# Changing a minibinder against an Agathobacter response regulator

The target is a response regulator from Agathobacter, or possibly one domain of it.

Target sequence: MRVLNIEDDTFKHNDICKALSGCGIKDIEWSNNLADGWKQIKNSIDSNNPYDLIITDMYYPDEPGGREEQSGDVLIDRVIKNKITIPVILCSSVNLKYPEIYGCVYYSRERNWEADMQKLVNSLVAG

Starting binder sequence: NNNSGSGLDQFETYEEVREAFREMLAEKLRELREILRKAGDGFSAEDFYQFLRDLRQSMRFYAFEFRRLQ

Co-folded model of the target and the binder:
């Protein structure tokens, strides 16, 4: 399973990698902004080696070195409008509902968000 | 059936936002108390930075929802 994580925070990226490792997932690529993440998605499709899963935060820069923007919403809109069938998980520190995508994980230090993530990923692998 | 998936429209009423906001604040207060408790063993700037980052993003979201439903 080939995963792209779009997340500007190194600590949160490492946490997500740890949770995925618990599912036996080791092929995780990382982007820290919208422009690079989108380019990686398109390149994966164009090279006939698409990602099997996209994990995105809600708030991260739209370009390298940029200010934090609501880029996760823009990314999801692009995936839908371009009819990309790669499953998307929104992993946000805000408890968001986003019914247009595969799933949402509420990333909170007070919750076992790891179990929620692993359940979504395991359901995807099993199907 | 919630069709507000275009962006951040999460709630239908102002009262729903107020209650969700109260719950978020209670959660953040528990997180802060835990950071302060652990600081007795040595302060973690990383934990505090992550708390502030998460709080900022939550506040940005709730400000949006309050404004939309007001």
């Amino acid at each position: 399973m080939r995963v792209l994580n779009i997340e500007d925070d190194t600590f949160k990226h490492n946490d997500i990698c740890k949770a995925l490792s618990g599912c036996g997932i080791k092929d995780i690529e990382w982007s820290n902004n919208l422009a690079d993440g989108w380019k990686q998605i398109k390149n994966s499709i164009d090279s006939n080696n698409p990602y099997d899963l996209i994990i995105t935060d809600m708030y991260y820069p739209d370009e390298p070195g940029g200010r934090e923007e609501q880029s996760g919403d823009v990314l999801i809109d692009r995936v839908i409008k371009n009819k990309i069938t790669i499953p998307v998980i929104l992993c946000s520190s805000v408890n968001l509902k986003y019914p247009e995508i595969y799933g949402c994980v509420y990333y909170s230090r007070e919750r076992n968000w790891e179990a929620d993530m692993q359940k979504l990923v395991n359901s995807l692998v099993a199907g | 059936n919630n069709n507000s998936g275009s962006g951040l429209d999460q709630f239908e009423t102002y009262e729903e936002v107020r209650e969700a906001f109260r719950e978020m604040l209670a959660e953040k207060l528990r997180e802060l108390r835990e950071i302060l408790r652990k600081a007795g063993d040595g302060f973690s700037a990383e934990d505090f930075y992550q708390f502030l980052r998460d709080l900022r993003q939550s506040m940005r979201f709730y400000a949006f929802e309050f404004r939309r439903l007001q």

All structures and binding effects here are model predictions, not experimental findings.

## Candidate 1

What do R30L and Q57K do to the starting binder?

Prediction: Computed binding goes down sharply. In the parent sequence, Arg30 forms a salt bridge with target Glu110, while Gln57 packs against target Tyr59 and hydrogen-bonds to Glu68 and Ser93. Leucine cannot form that bridge, and lysine cannot accept hydrogen bonds as glutamine does. The candidate has no reliable modelled placement, and either change could be responsible.

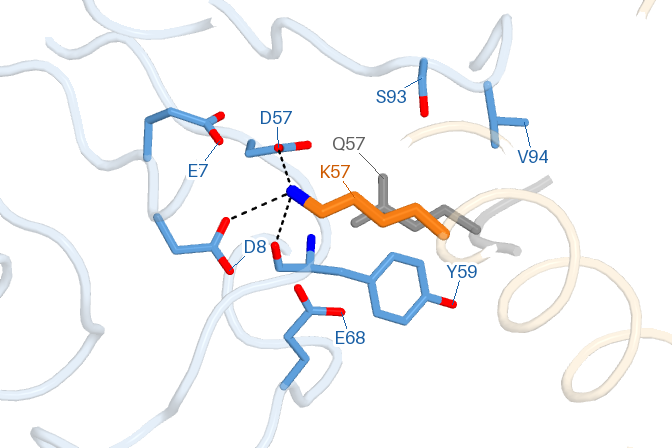
Q57K near target Tyr59, Glu68 and Ser93, with the old side chain gray, the new one orange and target residues blue. The close-ups each come from a single predicted structure, whose polar contacts are dashed; a bond that most other predictions lack is treated as absent in the text.

## Candidate 2

How does the parent sequence respond to L8F with E27A?

Prediction: The pair is predicted to be strongly deleterious. Binder loop residue Leu8 normally rests against target Met58, Gln70 and Leu96, and Glu27 in the first helix hydrogen-bonds to target Tyr106 and Ser108. Phenylalanine may be too bulky and alanine cannot make those bonds, but the binding mode is too uncertain to tell which matters.

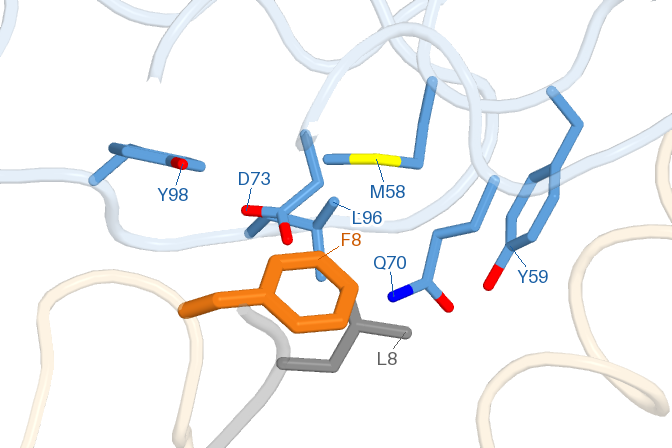
L8F beside target Met58, Gln70 and Leu96.

## Candidate 3

What follows from combining R53E and F61M?

Prediction: This candidate badly underperforms in silico. Arg53, in the binder's second helix, forms salt bridges with target Glu7, Asp8 and Asp57, a cluster likely to repel glutamate. Methionine also replaces the ring that Phe61 lays against target Val94 and Leu96. No convincing complex emerges, and the two effects cannot be separated.

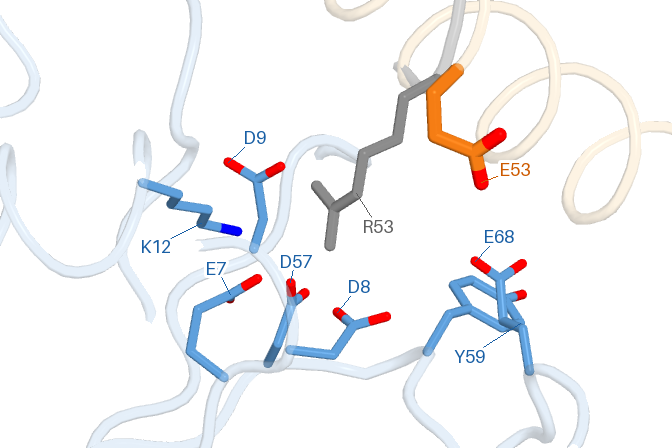
R53E overlaid on the parent's pose, near target Glu7, Asp8 and Asp57.

## Candidate 4

How do Q50H and R60Q fare together?

Prediction: They are predicted to impair binding severely. Binder Gln50 hydrogen-bonds to target Asp9, while Arg60 lies against target Tyr59 and pairs with Glu68. Histidine alters the hydrogen-bond geometry and glutamine removes the charge, either of which might explain why the binder finds no dependable position.

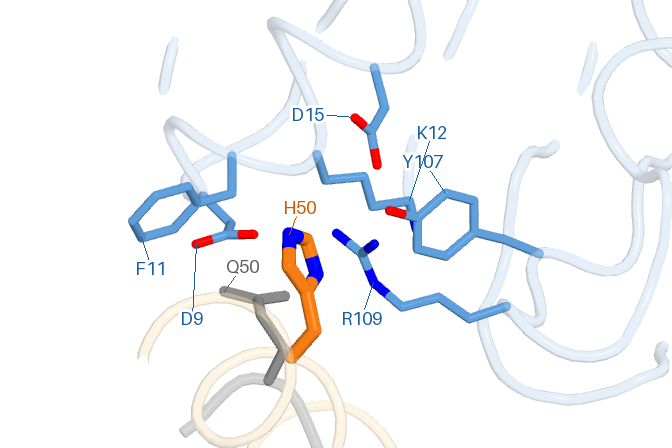
Q50H near target Asp9, Phe11 and Arg109.

## Candidate 5

What is the effect of R56L alone?

Prediction: Computed binding falls steeply. Binder Arg56 forms a salt bridge with target Glu68, which leucine cannot replace. This single change leaves the docking uncertain, suggesting that the charge pair helps anchor the second helix.

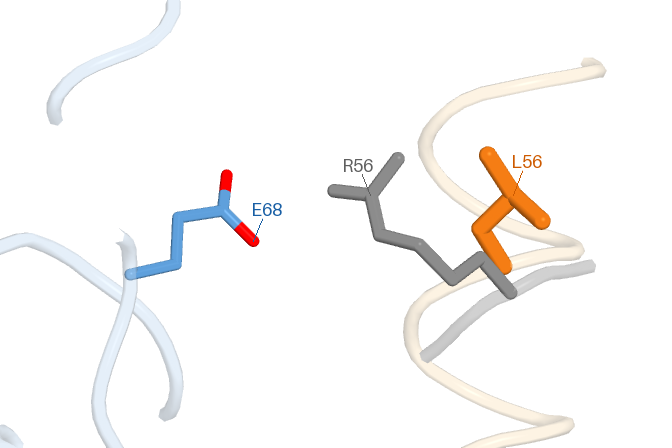
R56L and target Glu68.

## Candidate 6

What happens with R60N?

Prediction: The change is predicted to be deleterious. Short, neutral Asn60 keeps neither arginine's packing on target Tyr59 nor its salt bridge to Glu68, which probably explains the decline. Elsewhere, binder Leu8 gains contact with target Tyr98, and the hydrogen bond to target Ser93 passes from binder Gln57 to Asp54.

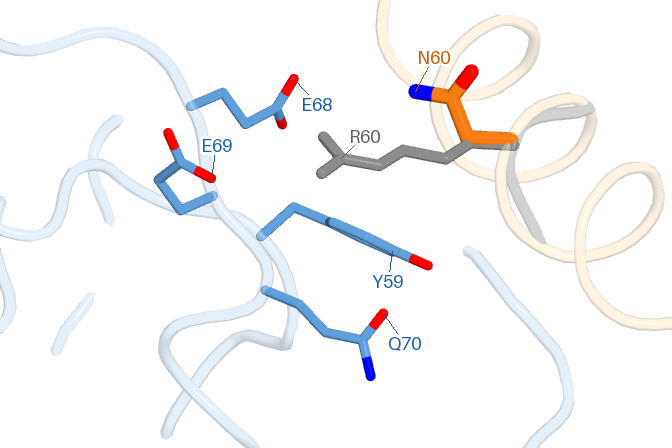
R60N near target Tyr59, Glu68 and Glu69.

## Candidate 7

How does R56N paired with S58G compare with the parent sequence?

Prediction: It underperforms by a wide margin in silico. Binder Asn56 loses the bridge to target Glu68, and Gln57 stops packing there. Binder Ser58 only grazes target Ser93 and Val94; glycine grazes just Val94 and may loosen the helix. Binder Leu8 also trades target Gln70 for Tyr98. The lost bridge is a plausible cause, given R56L, though neither change is tested alone.

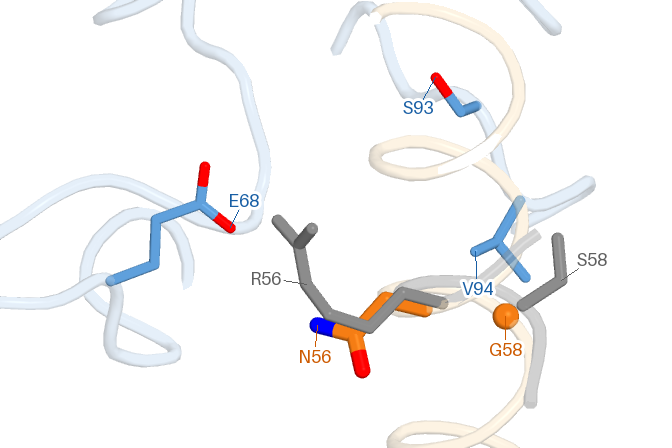
S58G and R56N near target Glu68, Ser93 and Val94.

## Candidate 8

What does L8S do?

Prediction: A large drop in computed binding follows. Small, polar serine replaces the binder leucine that nestles against target Met58, Gln70 and Leu96, and the model no longer places the binder with confidence. The loop appears to need this hydrophobic anchor.

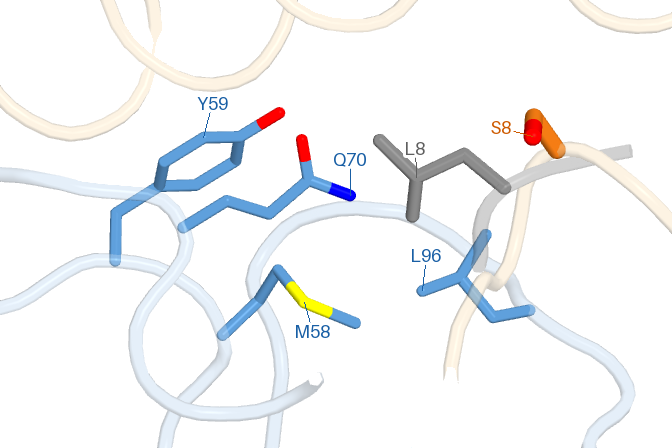
L8S beside target Met58, Gln70 and Leu96.

## Candidate 9

What comes of introducing G5F and E27Y?

Prediction: Together they are predicted to be highly deleterious. Binder Gly5 only brushes target Glu100, and phenylalanine would restrict the loop's flexibility. Tyrosine replaces the carboxylate that binder Glu27 offers to target Tyr106 and Ser108. Either ring could be at fault, and no trustworthy arrangement remains to inspect.

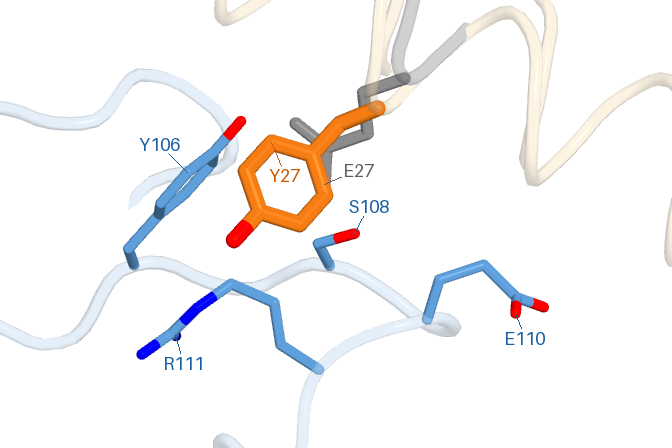
E27Y near target Tyr106, Ser108 and Glu110.

## Candidate 10

How does Y14F affect the design?

Prediction: It is predicted to be neutral, so the parent sequence stays. Neither tyrosine nor phenylalanine at this position in the binder's first helix makes lasting contact with the target, so the hydroxyl seems dispensable.

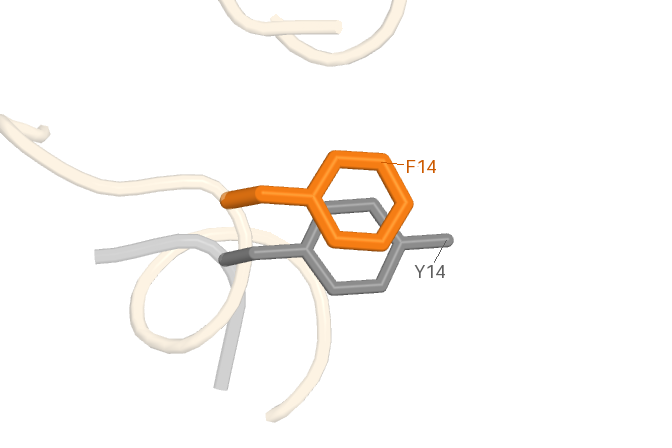
Y14F, with no target residue close enough to draw.

## Candidate 11

What about E31V?

Prediction: Computed binding is about the same, and the change is not kept. Binder Val31 gives up glutamate's hydrogen bond to target Ser108 but still packs on Glu110, while binder Asp54 replaces Gln57 in bonding to target Ser93. The bond from position 31 appears to add little.

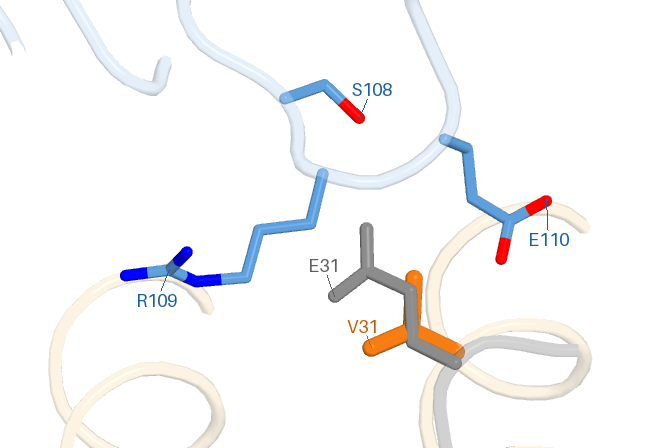
E31V near target Ser108 and Glu110.

## Candidate 12

What results from E27G?

Prediction: Computed binding goes down. Without a side chain, binder position 27 loses its hydrogen bonds to target Tyr106 and Ser108 and its packing on Tyr106 and Glu110. These contacts probably matter, although glycine may also destabilize the helix.

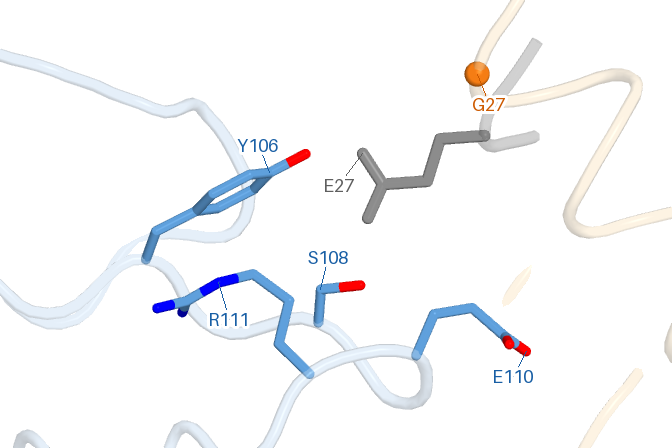
E27G near target Tyr106, Ser108 and Glu110.

## Candidate 13

How does R56N behave alongside F61L?

Prediction: The combination is predicted to impair binding greatly. Asparagine removes the binder's charge opposite target Glu68, and leucine offers target Val94 and Leu96 less surface than phenylalanine. The complex cannot be modelled reliably. Since every replacement of Arg56 so far accompanies a large decline, the cost of F61L remains unknown.

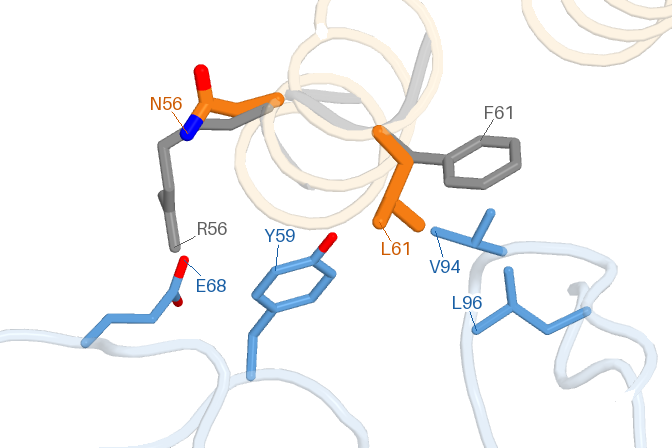
F61L and R56N overlaid on the parent's pose, near target Glu68, Val94 and Leu96.

## Candidate 14

What do G7H and E46Q do together?

Prediction: This candidate outperforms in silico and becomes the parent sequence. Binder Gly7 offers only a backbone hydrogen bond to target Asp73, whereas His7 packs against Asp73, Tyr98 and Glu100 and hydrogen-bonds to Glu100. Binder Gln46 rests on target Phe11, where glutamate makes no persistent contact. Histidine's ring suits a mixed aromatic and acidic patch, and shedding a negative charge may help near an acidic surface, but neither change can be credited individually.

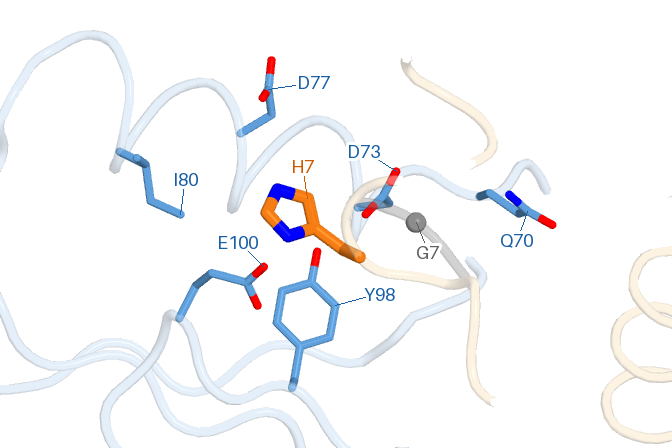
G7H near target Asp73, Tyr98 and Glu100.

## Candidate 15

With G7H and E46Q in place, what does S58N do?

Prediction: It is predicted to improve binding and joins the parent sequence. Where serine only skims the target, binder Asn58 hydrogen-bonds to the backbone of target Ser93 and packs on Val94. The longer amide presumably bridges the gap, outweighing a lost contact between binder Leu8 and target Asp73.

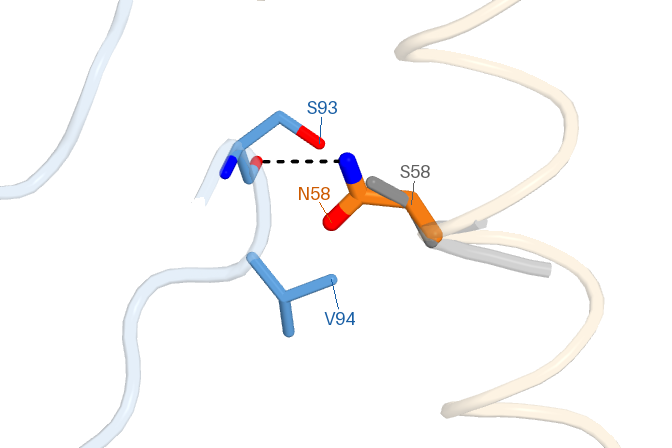
S58N beside target Ser93 and Val94.

## Candidate 16

How does this parent sequence respond to R53E with N58I?

Prediction: Computed binding goes down drastically, and both changes are discarded. Binder Arg53 here pairs with target Glu7, Asp8, Asp9 and Asp57, so charge reversal probably brings repulsion. Isoleucine also cannot make Asn58's side-chain bond to target Ser93. The binding mode is again unresolved, as in the earlier R53E pairing, but neither candidate isolates that change.

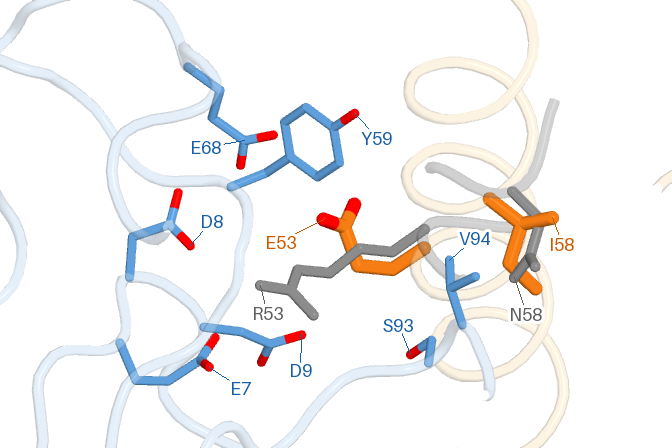
R53E and N58I near target Glu7, Asp8, Asp9, Ser93 and Val94.

## What the predictions favor

Candidate 15, carrying G7H, E46Q and S58N, is the best design. It far outperforms the starting binder in silico, with a confidently modelled interface.

Final binder sequence: NNNSGSHLDQFETYEEVREAFREMLAEKLRELREILRKAGDGFSAQDFYQFLRDLRQNMRFYAFEFRRLQ

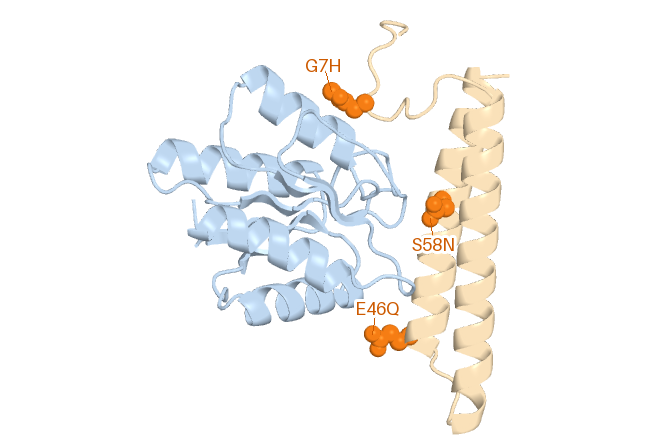
The final complex, with the target pale blue, the binder pale orange and changed side chains as orange spheres.

The predictions favor long, positive side chains on the binder's second helix, facing the target's acidic residues. Single changes support Arg56 and Arg60 opposite target Glu68. Arg53 sits in the acidic cluster around target Asp8, though its evidence comes from paired changes.

Binder position 8 needs a hydrophobic side chain, leucine being the best tried, against target Met58 and Leu96. Glu27 supplies hydrogen bonds to target Tyr106 and Ser108, and Asn58 reaches the backbone of target Ser93. His7 and Gln46 are predicted to be beneficial as a pair. Binder Arg30, Gln50, Gln57 and Phe61 also make contacts worth retaining, though their individual importance is untested, while positions 14 and 31 tolerate the changes tried.

The predictions argue against neutralizing or reversing the second helix's interface arginines, putting a small polar residue at position 8, or stripping the side chain from position 27.